# Designing a minibinder against CopC

The target is CopC, a copper resistance protein from Sphingomonadaceae, and the sequence used may cover just one domain of it. The binding site combines an exposed strand edge, the loop that follows it, and a neighbouring patch around a short helix.

Target sequence: MSEVVEFPMRKLFITSGAVALAAALAPKALLAEARLVGSMPHADTTVSNPSRIVLTFNEPINPASVRAEVFMTGAPHSSAHKGMVGDDHTHRSWFMQDHAPTKIAIVGTQMRRDGKSIMLRFRRPLVEGRYRVDWSAAGHDNRTVTGRFTFKVN

Starting binder, 88 residues: MEAYLEAYIDFLRRLAAEPNPPRVYIYQFYDDDDDDGGDVNFLFVYRRGGEPRGLVIAVAPEDAPAFRAALEELARRNPNVELPPPPQ

Here is the predicted structure of the unmutated complex.
């Protein structure tokens, strides 16, 4: 009879164990520094006619800390060269040519209402080419984090 | 008021405390394509190192009055900060 009474205490122990595990994970996650968790265009993808770039962070970002630069790092050769060159093993250099990075003017920067997403606007949709985004930001701990990613426009 | 909004107020306060602070122009506006009680947007424009800088901060409608009140106090205390009345 008294052993049946102890069964409720086992129920409470299981509940305590679950809460402790969740609490241990949550505090560590809250101490993590800012991190880029997504972008549009997504890194290493190809998109058409983007007029904006969106950076999404895991936590709200200090608005004054946001820096971003966008460069075009390669442009296509003319279509005539592409069509006239039969390539067996070096074709990638005939279609996309690297050049000195060309900085693309950002005409507007917007922080979305959640404080986690930064939108970069351009005067015109980005032309065909390869692009690099260099960024820096700081979250709640004021530690600056930096990163970069690339994408292509077709 | 959200902590990242307070951080920006603190940034503007520090900017205004510099020996030769830049003029900071602040414009409130709304998006007209949002049916669900759209964001209240604040555009911040100033020059830094000869370069023009612009930033839009989108603020939830419920946070916008407190944020605007803080910006009004900032403008009242700091002649370099211009904050015209909100649009009707």
């Amino acid at each position: 009879m008294s052993e049946v009474v102890e069964f409720p205490m086992r129920k409470l122990f299981i509940t305590s164990g679950a809460v402790a595990l969740a609490a241990a994970l949550a505090p560590k996650a809250l101490l993590a520094e800012a991190r880029l968790v997504g972008s549009m265009p997504h890194a290493d993808t190809t998109v058409s006619n983007p007029s904006r770039i969106v950076l999404t962070f895991n936590e709200p970002i200090n608005p004054a800390s946001v820096r971003a630069e966008v460069f075009m790092t390669g442009a296509p050769h003319s279509s005539a060269h592409k069509g006239m060159v039969g390539d067996d093993h070096t074709h990638r250099s005939w279609f996309m040519q690297d050049h000195a990075p060309t900085k693309i003017a950002i005409v507007g920067t917007q922080m979305r209402r959640d404080g986690k997403s930064i939108m970069l606007r351009f005067r015109r949709p980005l032309v065909e080419g390869r692009y690099r985004v260099d960024w820096s930001a700081a979250g709640h701990d004021n530690r600056t984090v930096t990163g970069r990613f690339t994408f292509k426009v077709n | 008021m959200e902590a990242y909004l307070e951080a920006y107020i603190d940034f503007l306060r520090r900017l205004a405390a510099e020996p030769n602070p830049p003029r900071v122009y602040i414009y409130q506006f709304y998006d007209d394509d949002d049916d669900d009680g759209g964001d209240v947007n604040f555009l911040f424009v100033y020059r830094r190192g000869g370069e023009p800088r612009g930033l839009v901060i989108a603020v939830a409608p419920e946070d916008a009055p407190a944020f605007r009140a803080a910006l009004e106090e900032l403008a009242r205390r700091n002649p370099n900060v211009e904050l015209p009345p909100p649009p009707q």

The target's strand runs through T109, Q110 and M111 and leads into the loop residues R112, R113 and G115. The neighbouring patch spans P60 to A64. The binder lays its third strand along the target's strand and rests its first helix on the patch.

All structures and effects here are computed, with no experiment to confirm them. Each design is compared with the reference, the best design up to that point. Mutations always refer to the binder.

## D39N + A60E

Both loop residues touch the target's R113, and D39 also forms a salt bridge with it. The way I see it, D39N + A60E is a large predicted loss for binding, and the model cannot place the binder with confidence. Asparagine gives up the charge needed for the salt bridge, while glutamate adds bulk where alanine lies close to the arginine. Either could be responsible. The starting design remains the reference.

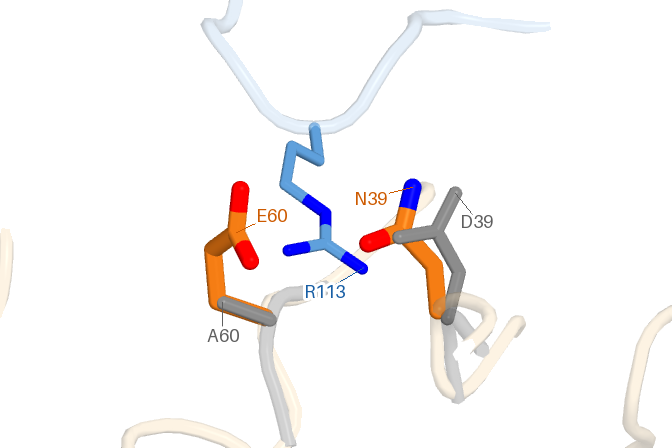
D39N + A60E on the earlier pose near R113, with old side chains gray, new ones orange and target residues blue. These views use one predicted model apiece and draw its polar contacts as dashes; the discussion ignores those that don't recur across predictions.

## F11Y

F11, in the first helix, rests against the target's A64. Computed for F11Y: essentially unaltered binding. Tyrosine keeps the same contact, which suggests that the ring does the work and the added hydroxyl matters little. The reference keeps F11.

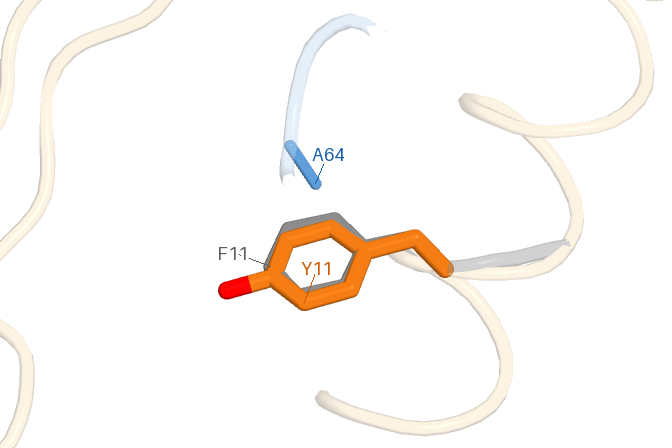
F11Y beside the target's A64, with the old binder overlaid on the new pose.

## V56A + A58M

These third-strand residues make the backbone hydrogen bonds to the target, V56 with T109 and M111, and A58 with M111. V56 also touches Q110, and A58 touches R112 and R113. The binder bearing V56A + A58M is predicted to fall far below the reference, with no reliable placement. Alanine favors strands less than valine does, and methionine may be too long for the space beside the arginines, but their effects cannot be separated. Neither is kept.

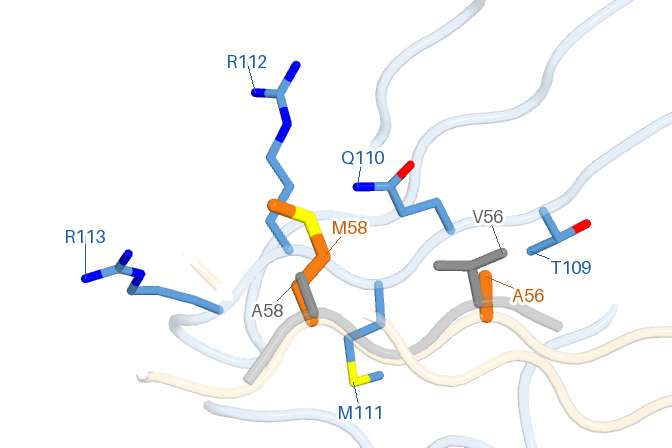
V56A + A58M on the earlier pose, alongside the target's T109 to R113.

## L55I + I57L

In the same strand, L55 touches the target's P63 and T109, and I57 touches P63. I read L55I + I57L as a predicted gain for binding. I55 keeps both contacts, and L57 now reaches M111 as well as P63. Elsewhere, the binder's A7 meets N62, and Y4 trades contacts with P60 and D114 for one with R113. D39 no longer lies snugly against R113.

Swapping these isomers moves the side-chain branches without changing size or hydrophobicity, so a better fit around P63 and M111 is the likely reason. The credit belongs to the pair, and this design becomes the reference.

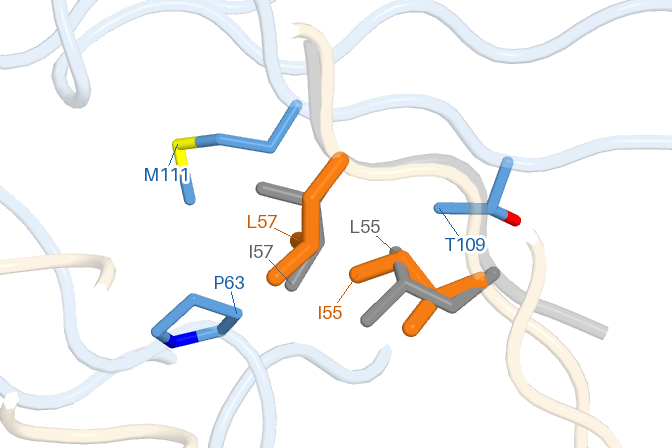
L55I + I57L with the target's P63, T109 and M111.

## D36L

The loop residue D36 only grazes the target's R113. Computed for D36L: about the same binding. Leucine makes no consistent contact with the target, so this position seems too peripheral for its charge to count for much. D36 stays.

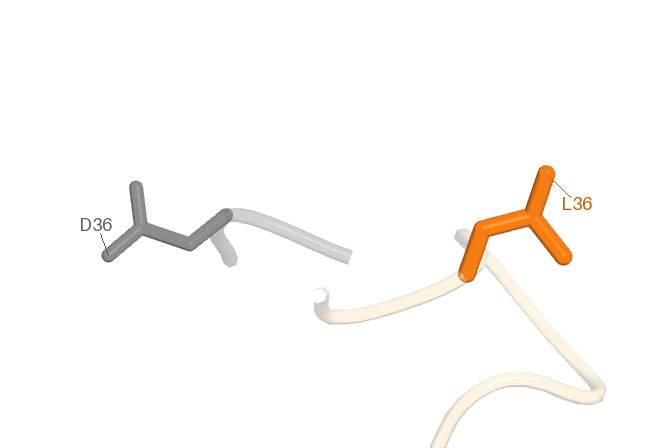
D36L with the old binder overlaid on the new pose and no target residue near enough to draw.

## A60P

A60 lies just beyond the third strand, against the target's R113. The binder bearing A60P is predicted to do far worse than the reference, and its position on the target becomes uncertain. Proline adds a ring, restricts the backbone and removes an amide hydrogen, any of which could disturb a close approach to R113. A60 is retained.

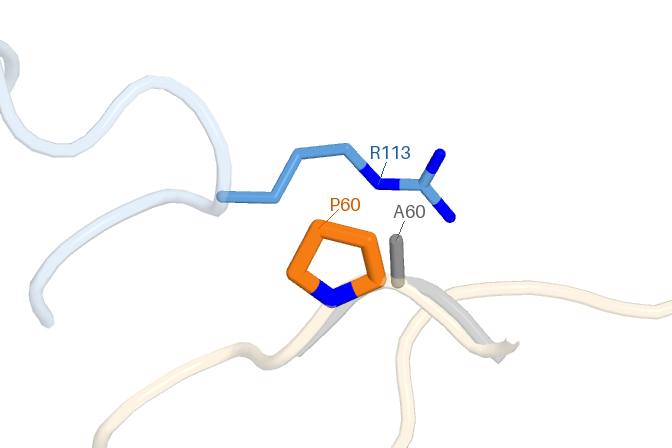
A60P on the earlier pose, next to the target's R113.

## Y8V

Y8 extends from the first helix over the target's P63 and A64. To my eye, Y8V is a large predicted loss for binding, leaving no dependable model of the complex. Aromatic rings stack well on proline, whereas valine is probably too short to cover this patch and is also less suited to a helix. The reference is unchanged.

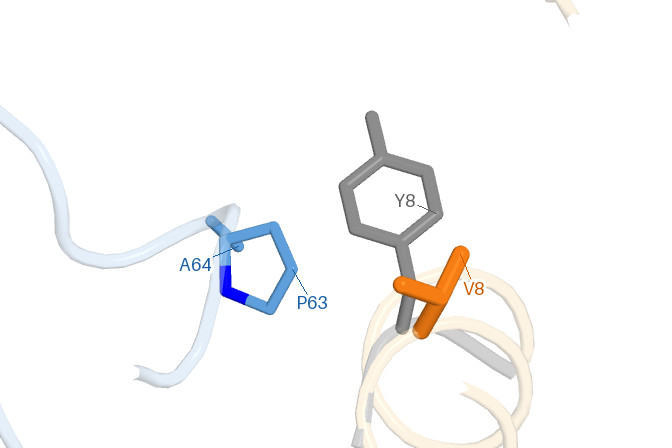
Y8V on the earlier pose, with the target's P63 and A64.

## A58G

In the reference, A58 hydrogen-bonds through its backbone to the target's M111 and touches R112. Computed for A58G: weaker binding. The hydrogen bond survives, but the R112 contact goes. The binder's A7 also loses N62, while D39 settles back against R113. The methyl group probably supplies useful packing and keeps the strand less flexible than glycine would. A58 stays.

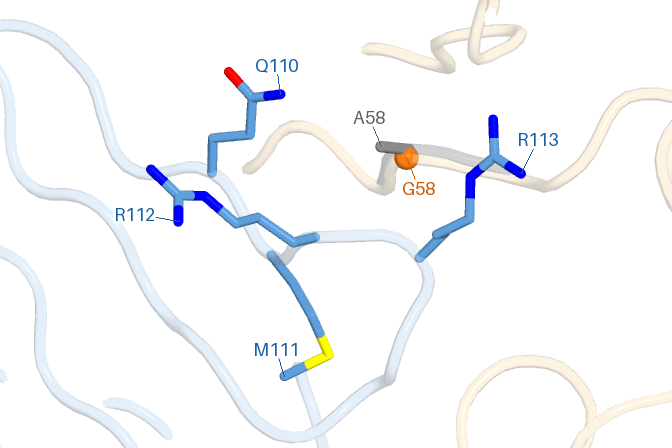
A58G beside the target's Q110 to R113.

## A60Q

This design replaces A60, the small neighbour of the target's R113, with a longer, neutral residue. The binder bearing A60Q is predicted to trail the reference by a wide margin. Glutamine still touches R113, as D39 now does. Y4 shifts its packing from R113 to P60 and D114, and A7 loses N62.

These contacts alone do not explain so large a drop. Taken with the proline and glutamate designs, the result suggests that position 60 has little room for anything beyond alanine, which is kept.

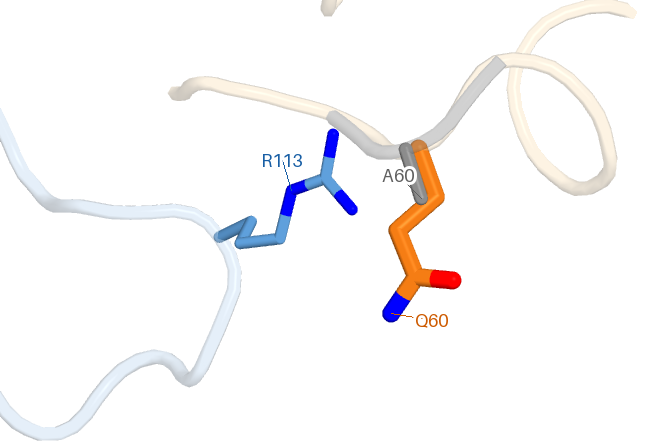
A60Q beside the target's R113.

## I55V

I55 bridges the target's P63 and T109. As I see it, I55V is a large predicted loss for binding. Valine still touches T109 but no longer reaches P63. Leucine and isoleucine, each one carbon larger, both make that contact, so reach appears to be what this position needs. I55 remains.

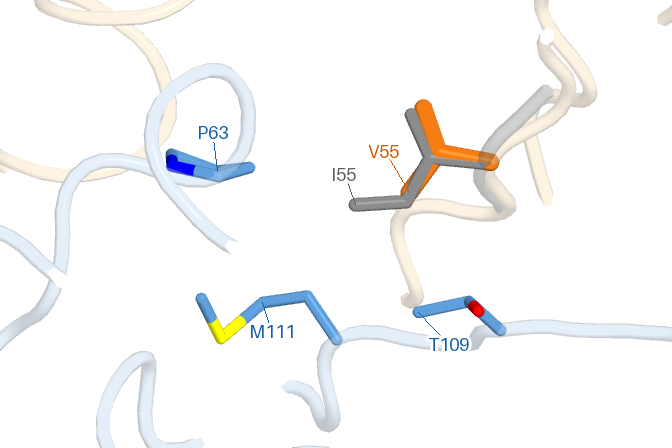
I55V with the target's P63, T109 and M111.

## L57Q

L57 sits against the target's P63 and M111. Computed for L57Q: much weaker binding, with no trustworthy placement. Glutamine would put a polar amide between two nonpolar side chains, probably without partners to replace the water it sheds. That fits the acceptance of both isoleucine and leucine here. The reference keeps L57.

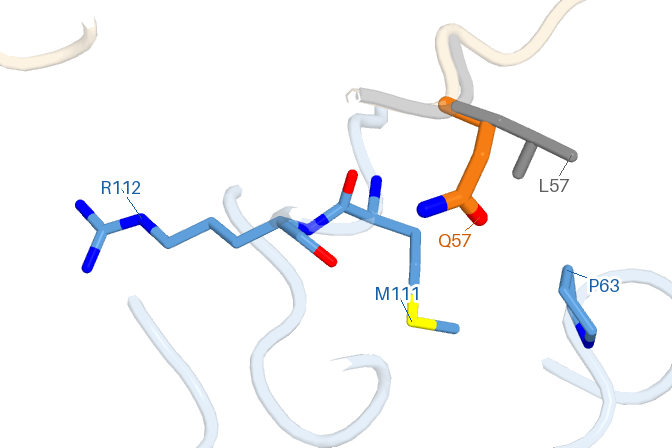
L57Q on the earlier pose, near the target's P63, M111 and R112.

## F11V + N41H

F11 covers the target's A64, while N41, in the second strand, only brushes Q110. The binder bearing F11V + N41H is predicted to perform far below the reference, and the model finds no convincing way to seat it. Losing the ring that phenylalanine and tyrosine share is a plausible cause, although the histidine could also contribute. Both mutations are dropped.

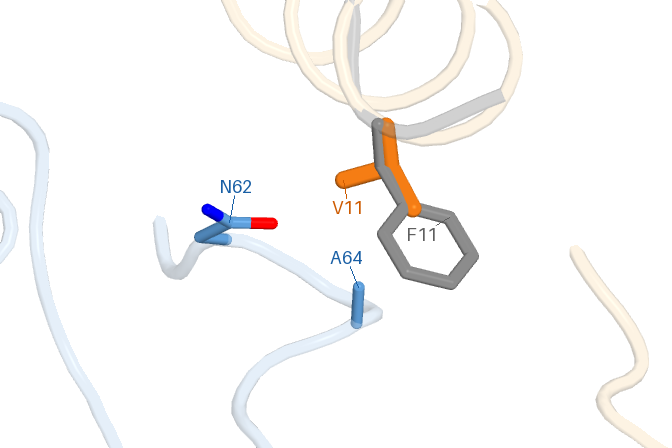
F11V on the earlier pose, with the target's N62 and A64.

## Y4V

Y4, early in the first helix, touches the target's P63, M111, R113 and G115, and hydrogen-bonds to the backbone of R113. I take Y4V to be a large predicted loss for binding, and the binder's placement is no longer reliable. Tyrosine links both parts of the site, and valine has neither its span nor its hydroxyl. Losing the packing, the hydrogen bond or both would explain the result. Y4 stays.

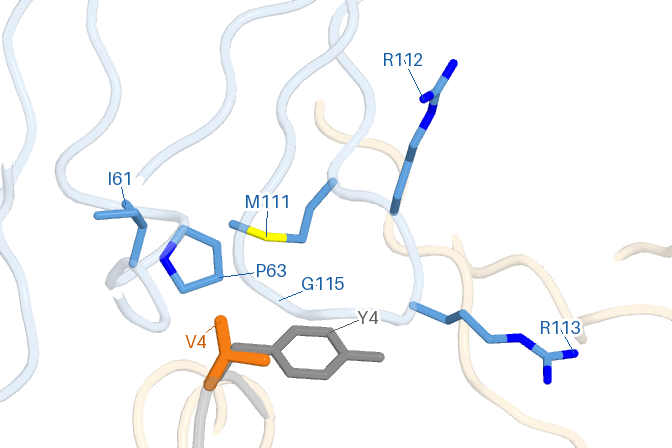
Y4V on the earlier pose, among the target's I61, P63, M111, R112, R113 and G115.

## Y8D

Here the Y8 ring over the target's P63 and A64 gives way to a short, charged side chain. Computed for Y8D: far weaker binding, again without a well-defined complex. Aspartate is a poor match for this nonpolar surface. Since hydrophobic valine fares badly too, the common cause is probably the missing large ring. Y8 is retained.

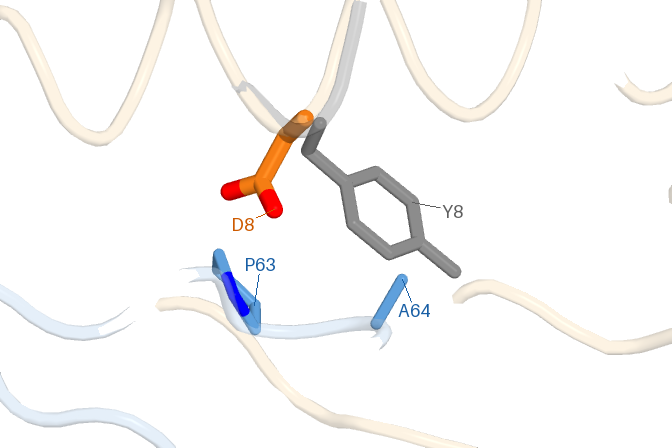
Y8D on the earlier pose, with the target's P63 and A64.

## A7M

A7, in the first helix, touches only the target's N62. The binder bearing A7M is predicted to outperform the reference. Methionine contacts P60 and I61 as well as N62, and the binder shifts, with its A3 now meeting P60. The long, flexible side chain likely covers surface that alanine leaves open, while still suiting the helix. This design becomes the reference.

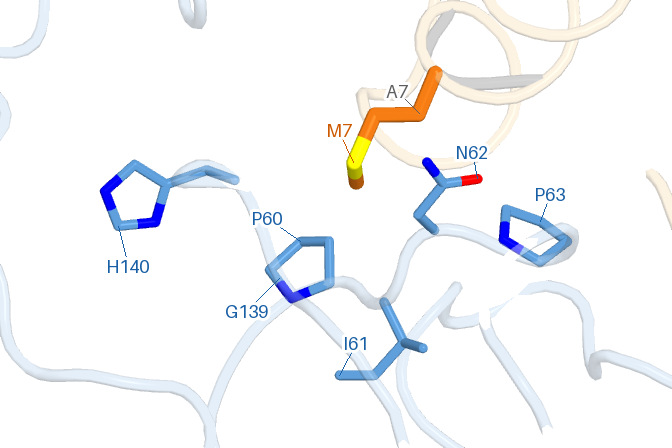
A7M with the target's P60 to P63, G139 and H140, the old binder overlaid on the new pose.

## E2V

E2, near the binder's N-terminus, has no lasting contact with the target. The way I see it, E2V is a predicted non-event for binding. Valine finds no stable partner either, which probably explains the indifference. The pose moves and the binder's A58 picks up Q110, to no evident benefit. E2 stays.

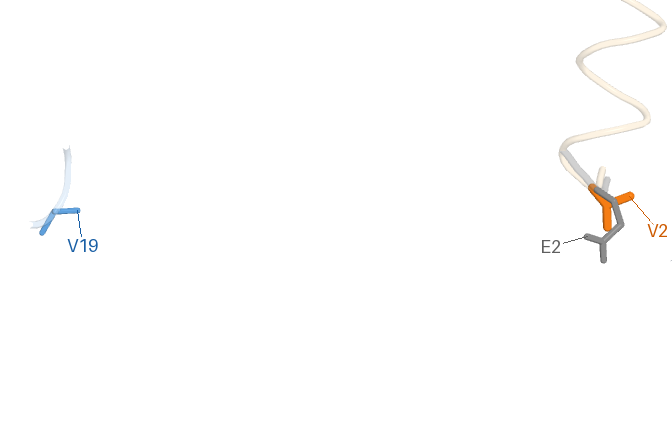
E2V with the target's V19.

## F11I + V45I

F11 lies on the target's A64, whereas V45, in the second strand, makes no regular target contact. Computed for F11I + V45I: much weaker binding, with the binder's position left unresolved. This echoes the F11V design and suggests that a branched aliphatic residue cannot replace the ring. Both designs carry a second mutation, however, and V45I might disturb the binder's own fold. Neither mutation is kept.

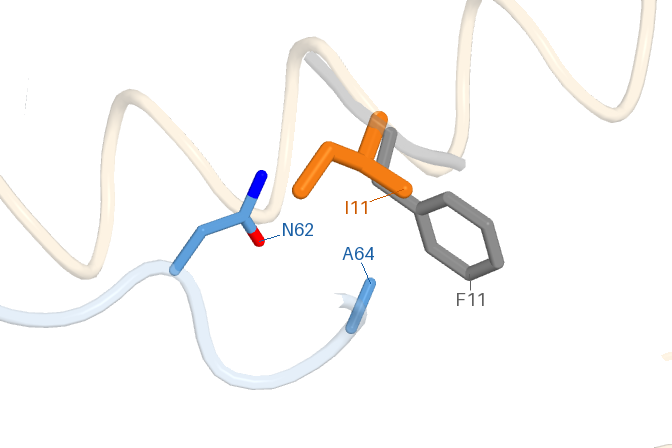
F11I on the earlier pose, with the target's N62 and A64.

## The resulting design

The best design overall carries A7M + L55I + I57L. It is predicted to bind far better than the starting design, and its interface is modelled with confidence.

Final binder: MEAYLEMYIDFLRRLAAEPNPPRVYIYQFYDDDDDDGGDVNFLFVYRRGGEPRGIVLAVAPEDAPAFRAALEELARRNPNVELPPPPQ

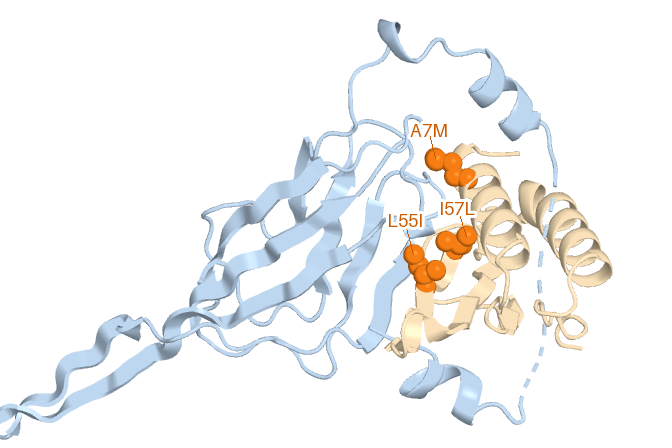
The final complex, with the target pale blue, the binder pale orange and side chains that differ from the start as orange spheres.

## What CopC wants from a binder

The predictions favor a nonpolar cluster around the target's P63, contacted by the binder's Y4, Y8, I55 and L57. Tyrosine suits positions 4 and 8, with Y4 also hydrogen-bonding to the R113 backbone. Position 55 needs a hydrophobic side chain long enough to reach P63, and position 57 a hydrophobic one, with leucine also reaching M111. Methionine at 7 extends coverage across the target's P60 to N62. At 11, either phenylalanine or tyrosine covers A64, though the need for a ring rests on paired mutations.

The predictions also favor keeping the strand pairing of V56 and A58 with the target's T109 and M111, and alanine at both 58 and 60 beside R112 and R113. The salt bridge from D39 to R113 persists in the final model, but its value is not tested alone. Positions 2 and 36 tolerate the hydrophobic replacements tried.

The changes to avoid, according to these predictions, are shrinking the aromatic residues, shortening position 55, making 57 polar, putting glycine at 58, and placing proline or a longer side chain at 60.